# Reshaping a nanobody against a DUF6455 family protein

An aspartate sits near the start of a helix in this DUF6455 family protein from Paracoccaceae, a negative charge among largely nonpolar neighbors. Our nanobody is modelled against the surface around it.

Target sequence, possibly one domain of the protein: MIGLTRLDRHATLVGRMAETTGIDMADALVTGRLSGPSLRGAVLRCCGCDKAEACQGWLDAQERGRQERQAGAAPATAPDYCRNRDLMARLRP

Starting nanobody: EVQLVESGGGLVQTGDSLRLSCAASGSGLLLVVFAWFRQAPGKQRELVARVSLISGESYADFAKVRFTISRDTAKQTVYLQMSSLRPEDTAVYYCAVNKGGRLYWGQGTQVTVSS

Backbone model:
């Protein structure tokens, strides 16, 4: 069920979701707003998600839109299906 | 957007040590997988080592004893410490990152080990 490649794949989806929703996870870790165990929990929740293709497509579209726009646009909100949507909401500045 | 710049290569003697650095720039790099690859003349590019904050480090068999990959998240820098170098380690060493399923590469740094 869980392999090293799958774990890493979902870690990158968590990181992309954080970036897309305006979360600086590195800063959150350094300032104590996010713990190591919570970060690992987020990755494991993502590993249990059955919407990975929809998530990747949504992230691809959001990233394309950001590249074509300059600064100023509000960050997106995580999709309803994202098992980390509550975490992303809590970490918003 | 992701840029990788390797440094630290050079000409060394058999038995020497050398530390390669990969300076990464861009956002969203906390959870990505970084890797070092190498390519010797006439050979295919091969994985040396990889690291992520979640799954840790892994190494190719030839590197397990003599090389160490590490990461300084604050500096956004990944290192490859190479020890007991041999002529067969001569290659261009590349830093790579897998972000979102897309592979980004640096330009490479030459390591040459003379006998």

All structures, and all gains, losses and ties, are computed estimates rather than measurements. Numbering is sequential along each chain, not by an antibody scheme.

In the starting model, the nanobody's CDR2 loop surrounds that aspartate, target Asp8, with Arg50, Ser52 and Ser55. Binder Leu30, Leu31 and Ile54 rest on nonpolar helical surfaces, while binder Ser27 and Lys99 meet target Glu19. Every replacement is made in the nanobody, and each variant is compared with the incumbent, the best design so far.

## S55N

Ser55 in CDR2 hydrogen-bonds to target Asp8. Honestly, the S55N mutant looks like a step backward in predicted binding. No reliable pose emerges. Asparagine can also donate hydrogen bonds, but its larger amide may not fit here.

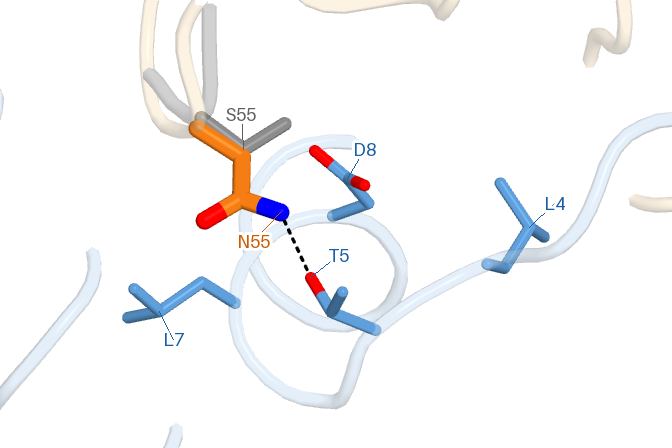
S55N near target Leu4, Thr5, Leu7 and Asp8, with the old side chain gray, the new one orange and target residues blue. Each close-up shows one of several predicted models, with close polar atoms joined by dashes; some don't hold up in repeat predictions, and the text doesn't count them.

## S55G

This replacement removes the same serine's side chain, and with it the hydroxyl facing target Asp8. Taken on its own, S55G is predicted to favor binding, and it becomes the incumbent. Gly55 bonds to Asp8 through its backbone, perhaps because glycine lets the loop turn closer.

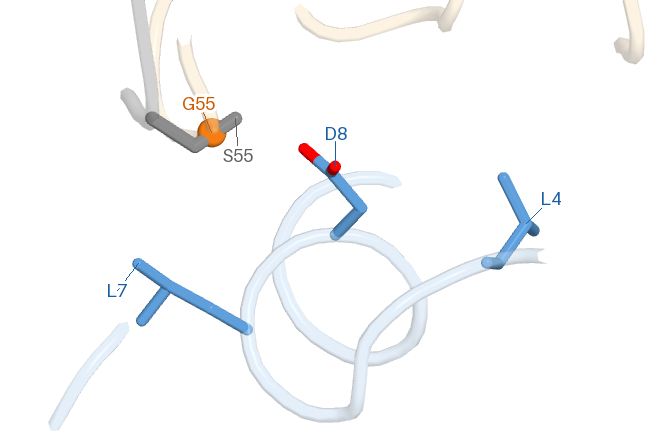
S55G beside target Leu4, Leu7 and Asp8.

## R50I/L53F/G55A

In the incumbent's CDR2, Arg50 lies against target Ile2 and hydrogen-bonds to the Gly3 backbone, Leu53 grazes target Leu39, and Gly55 holds Asp8. The predicted interface after R50I/L53F/G55A is much less stable, with no dependable pose. Isoleucine cannot supply arginine's side-chain hydrogen bond, though any of the three replacements could be responsible.

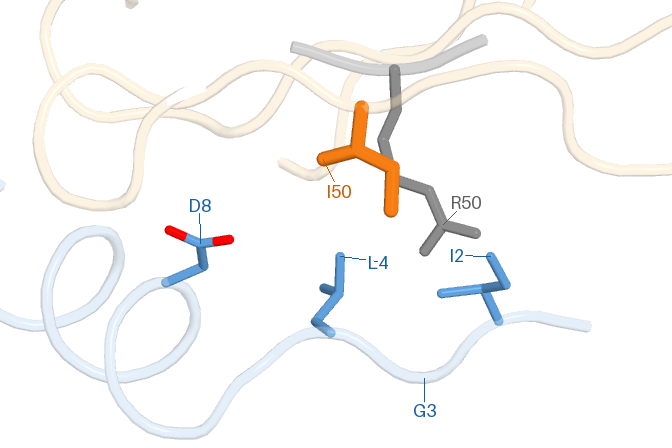
R50I near target Ile2, Gly3, Leu4 and Asp8.

## G55H

Histidine adds a ring where Gly55 reaches target Asp8 with backbone alone. Variant G55H has far lower predicted affinity than the incumbent and cannot be placed with confidence. Together with the asparagine result, this suggests little room at position 55.

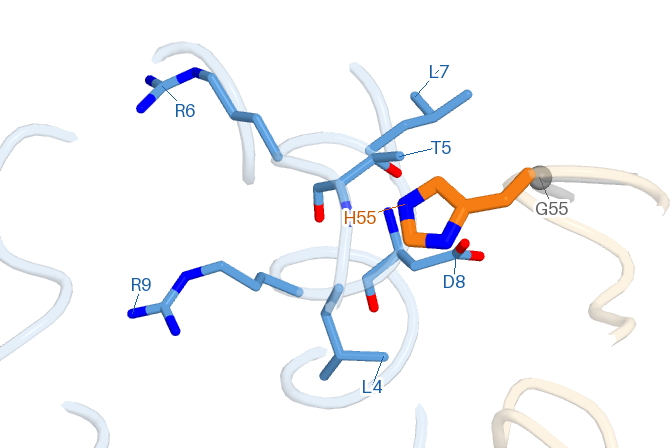
G55H, laid onto the earlier design's pose, near target residues Leu4 through Arg9.

## S27H/L30Y/N98F

In CDR1, Ser27 hydrogen-bonds to target Glu19 and Leu30 touches target Met25, while CDR3's Asn98 brushes target Leu4. With S27H/L30Y/N98F, the nanobody is expected to be a much looser partner. Its position on the target is uncertain. Three new rings may crowd the interface, but their effects cannot be separated.

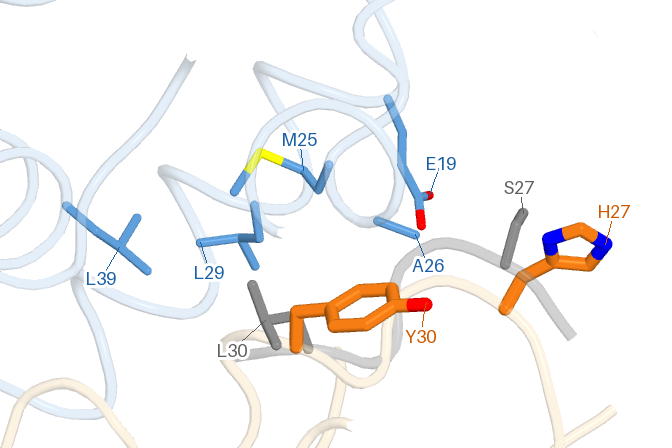
L30Y and S27H near target Glu19, Met25, Ala26 and Leu29.

## G28R/L53M/K99R

Gly28 in CDR1 skims target Glu19, Leu53 skims target Leu39, and Lys99 in CDR3 forms a salt bridge with Glu19. The G28R/L53M/K99R mutant looks like a large step backward in the prediction, which yields no trustworthy pose. Arginine might seem to suit a glutamate, but its bulk or repulsion from nearby target Arg16 could outweigh the attraction.

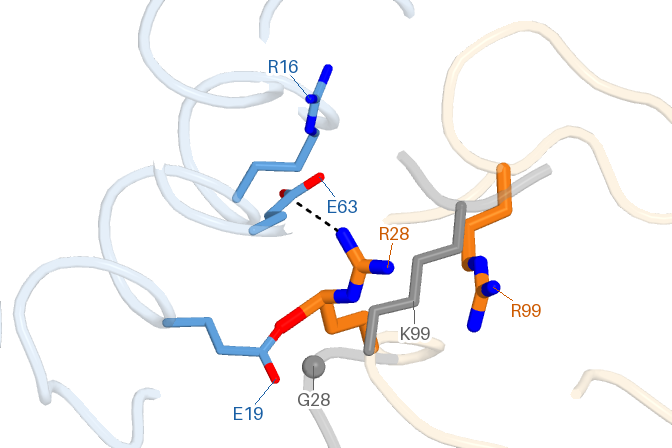
G28R and K99R near target Arg16, Glu19 and Glu63.

## L53F/I54L/G55V

Ile54 nestles among target Leu7, Ala11 and Val43, flanked by Leu53, just reaching target Leu39, and Gly55, bonded to Asp8. Taken together, these CDR2 replacements appear to disfavor binding in the model.

Phe53 now rests on Leu39 and Val55 on Leu7 and Asp8, but the backbone hydrogen bond is gone and Leu54 keeps only Val43. The added packing apparently does not repay those losses.

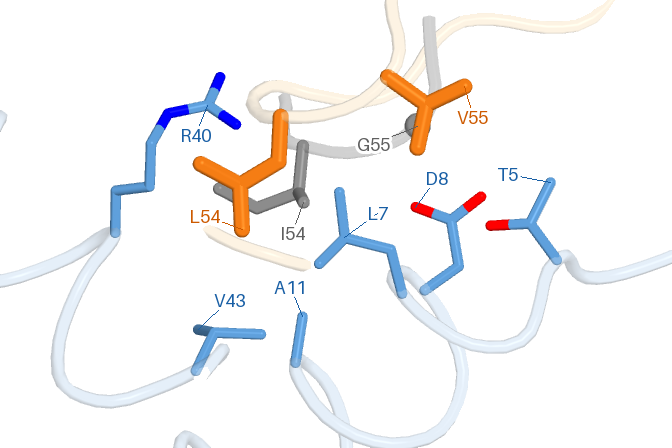
I54L and G55V near target Leu7, Asp8, Ala11 and Val43.

## L103Q

Leu103 in CDR3 makes no lasting contact with the target. The modelled interface after L103Q is plausibly more stable, so this variant, which retains Gly55, takes over as incumbent.

Gln103 lies against target Met1 and Ile2 and hydrogen-bonds to the Ile2 backbone. Binder Val33 and Asn98 also close on Ile2. Glutamine offers an amide that leucine lacks, and probably helps pin the target's N-terminal loop.

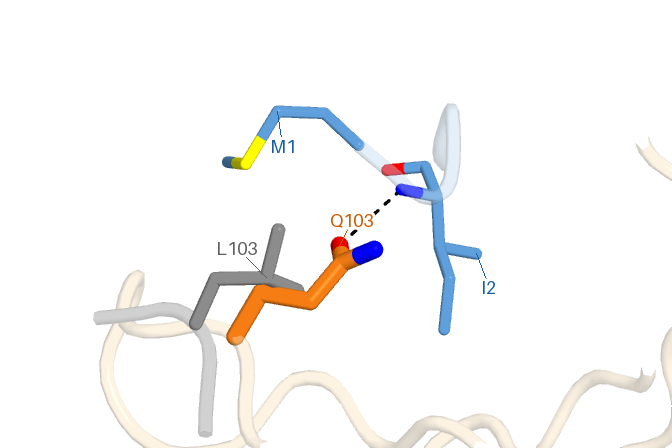
L103Q beside target Met1 and Ile2.

## L30V

Leu30 now covers target Met25, Ala26 and Leu29. Variant L30V has predicted affinity similar to the incumbent's and is not kept. The shorter valine gives up Leu29, while binder Leu31 gains target Met25 and binder Ile54 gains target Arg40, which may compensate.

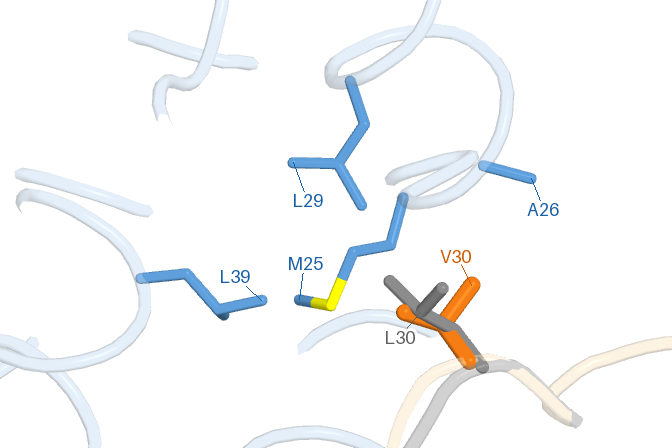
L30V near target Met25, Ala26, Leu29 and Leu39.

## L31T/R50Y/Q103K

Leu31 in CDR1 sits among target Ala11, Val14 and Leu39. Arg50 bonds to the target backbone at Gly3, and Gln103 does so at Ile2 while also touching Met1. If L31T/R50Y/Q103K is engineered in, the target is predicted to find a far looser partner. No convincing pose results, perhaps because a nonpolar anchor and both backbone-binding side chains change at once.

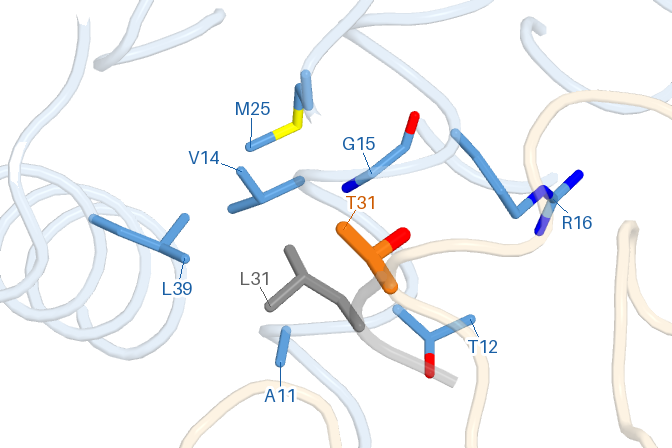
L31T near target Ala11, Val14, Met25 and Leu39.

## L30I

Isoleucine rearranges the branching of Leu30, the side chain over target Met25, Ala26 and Leu29. Honestly, the L30I mutant looks like a wash in predicted binding, and leucine stays. Ile30 keeps the same partners, and binder Leu31 picks up Met25. This patch seems to accept several aliphatic shapes.

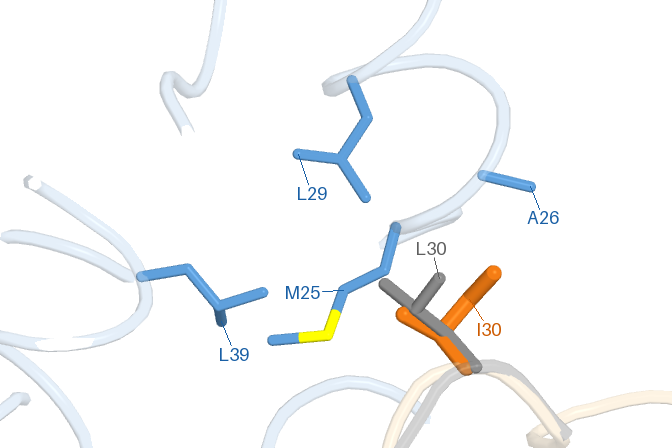
L30I near target Met25, Ala26, Leu29 and Leu39.

## N98Y, with Gly100 present

Asn98 in CDR3 rests against target Ile2. Taken on its own, N98Y appears binding-neutral in the calculation and is not carried forward. The tyrosine touches both Ile2 and target Leu4, and the contacts do not explain why that brings no gain.

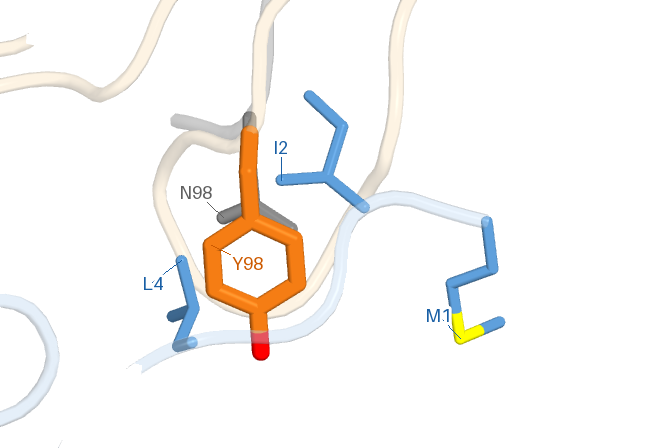
N98Y near target Met1, Ile2 and Leu4.

## F34L/A35D/A96R

In CDR1, Phe34 has no consistent target contact and Ala35 touches target Ile2, which CDR3's Ala96 only grazes. The predicted interface after F34L/A35D/A96R is far less stable, and no pose is credible. Placing charges beside a nonpolar isoleucine is probably costly, although losing Phe34 could also disturb the nanobody's core.

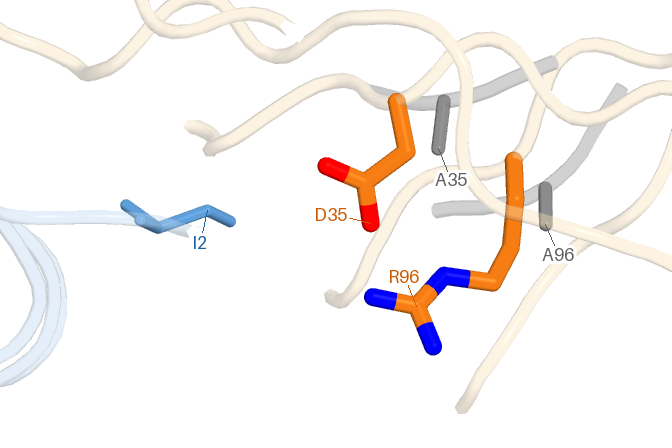
A35D and A96R beside target Ile2.

## I54D

Ile54 fills the space between target Leu7, Ala11 and Val43. Variant I54D has much lower computed affinity than the incumbent and finds no reliable placement. A carboxylate here would shed water without a charged partner among those residues, which likely explains the loss.

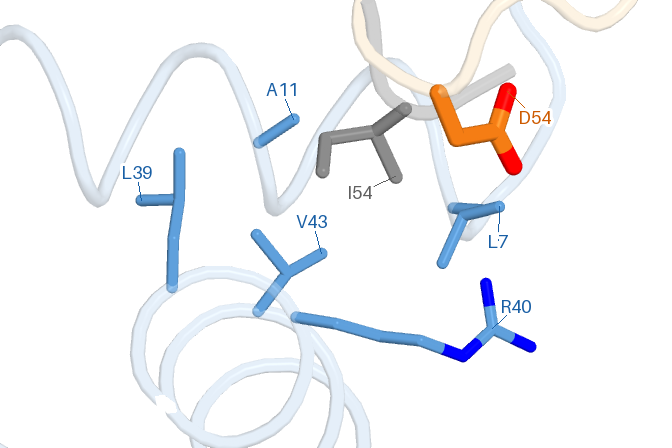
I54D near target Leu7, Ala11, Leu39, Arg40 and Val43.

## L30T/K99T/G100D

Leu30 covers target Met25, Ala26 and Leu29, Lys99 pairs with target Glu19, and Gly100 in CDR3 lightly touches target Arg16. With L30T/K99T/G100D, the nanobody is expected to bind much more loosely.

Asp100 gains a salt bridge to Arg16 and a hydrogen bond to target Gln56, and binder Asn98 reaches target Leu4. However, Thr30 keeps only Met25, Thr99 merely brushes target Thr12, and Glu19 loses both Lys99 and Ser27. Those losses seem to outweigh the new ion pair.

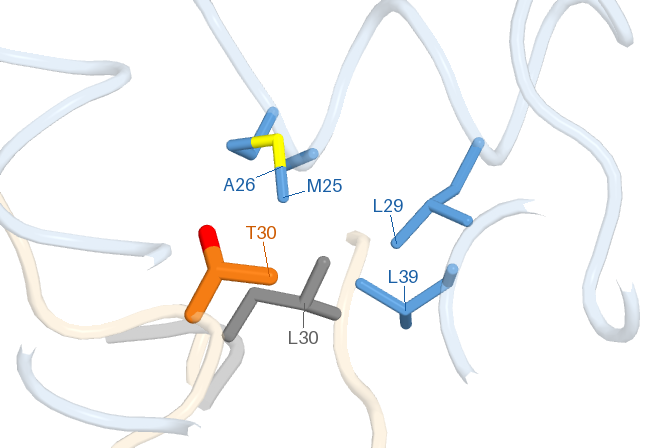
L30T near target Met25, Ala26, Leu29 and Leu39.

## G55S/V97L/G100Y

By now Gly55 only skims target Leu7 and Asp8. In CDR3, Val97 is in faint contact with target Ile2, and Gly100 with target Arg16. The G55S/V97L/G100Y mutant looks like an improvement in predicted binding and becomes the incumbent, keeping Gln103.

Tyr100 lies against Arg16 and target Glu19 and hydrogen-bonds to the glutamate. The restored Ser55 bonds to Asp8 as binder Ser52 lets go, and Leu97 still hardly reaches Ile2. Binder Leu31 adds target Met25, and Asn98 adds target Leu4. Tyrosine is a plausible contributor, but this variant cannot apportion the credit.

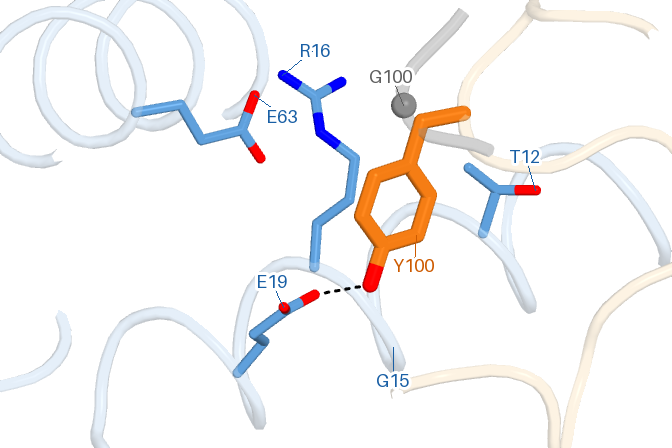
G100Y near target Thr12, Gly15, Arg16, Glu19 and Glu63.

## Y100L

Tyr100 spans target Arg16 and Glu19, hydrogen-bonding to the latter. Taken on its own, Y100L is predicted to disfavor binding strongly. Leu100 keeps Arg16 but loses Glu19, and binder Asn98 slips off target Ile2, although Ile54 gains target Leu39. Nonpolar bulk alone seems insufficient here, and tyrosine's reach and hydroxyl probably both matter.

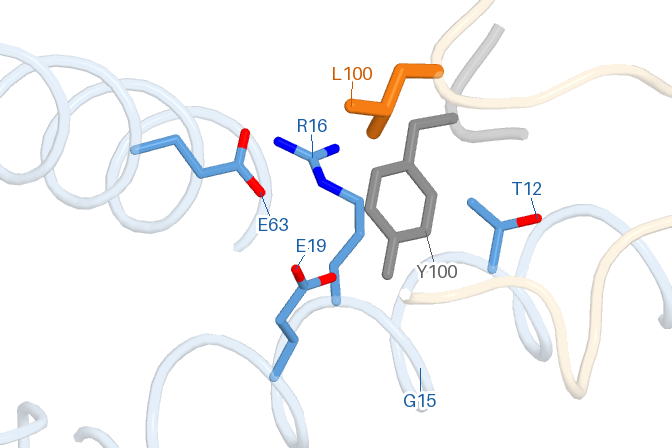
Y100L near target Arg16, Glu19 and Glu63.

## N98Y, with Tyr100 present

Asn98 now touches both target Ile2 and Leu4. The modelled interface after N98Y is much less stable, so asparagine stays. Tyr98 keeps Leu4 but loses Ile2, while binder Ser52 regains its bond to target Asp8.

The same replacement was neutral earlier. With Leu97 and Tyr100 nearby, CDR3 may have less freedom to accommodate another ring.

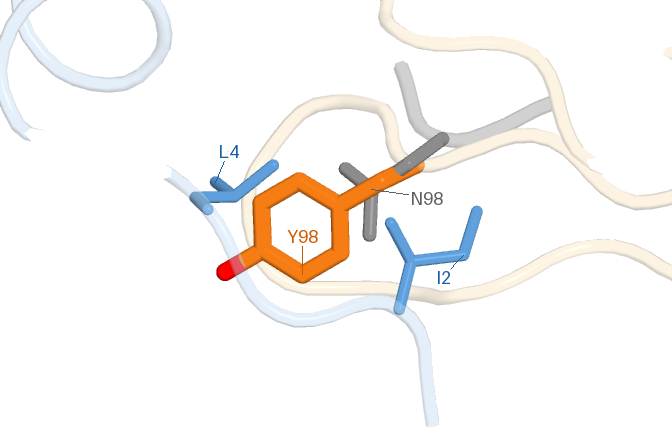
N98Y beside target Ile2 and Leu4.

## The resulting design

The best design overall carries V97L/G100Y/L103Q, with position 55 back at serine. Its predicted binding is far better than the starting nanobody's, though the modelled interface is only moderately certain.

Final sequence: EVQLVESGGGLVQTGDSLRLSCAASGSGLLLVVFAWFRQAPGKQRELVARVSLISGESYADFAKVRFTISRDTAKQTVYLQMSSLRPEDTAVYYCALNKYGRQYWGQGTQVTVSS

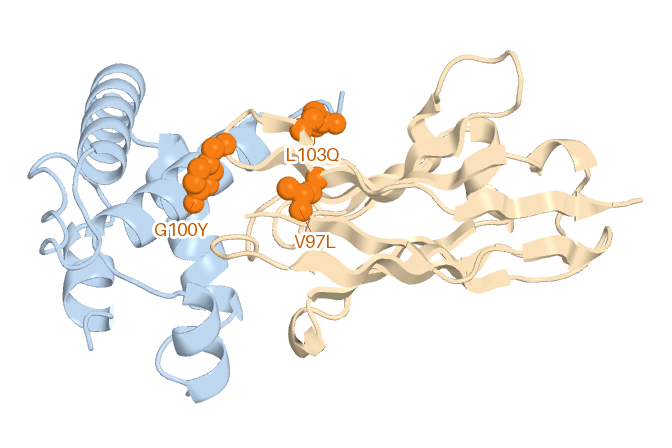
The final complex, with the target pale blue, the nanobody pale orange and side chains that differ from the start as orange spheres.

## What this target wants from a binder

The predictions favor aliphatic side chains on the target's helices. Binder Ile54 fits against Leu7, Ala11 and Val43, and binder Leu31 against Ala11, Val14, Met25 and Leu39. Position 30, over target Met25 and Leu29, accepts leucine, isoleucine or valine.

At target Asp8, they favor binder Arg50, which forms a salt bridge in the final model and also holds the target's Gly3 backbone, and a small residue at position 55, serine or glycine depending on context. At the target's N-terminus, they favor Gln103 bonding to the Ile2 backbone, with binder Val33, Ala35, Asn98 and framework Phe37 packed around Ile2. At target Arg16 and Glu19, they favor Tyr100, which combines a broad ring with a hydrogen-bond donor.

The predictions argue against aspartate at binder position 54, asparagine or histidine at 55, leucine in place of Tyr100, and tyrosine at 98 in the final design. Charges beside target Ile2 and the removal of Arg50 also look risky, though both were tried only alongside other replacements.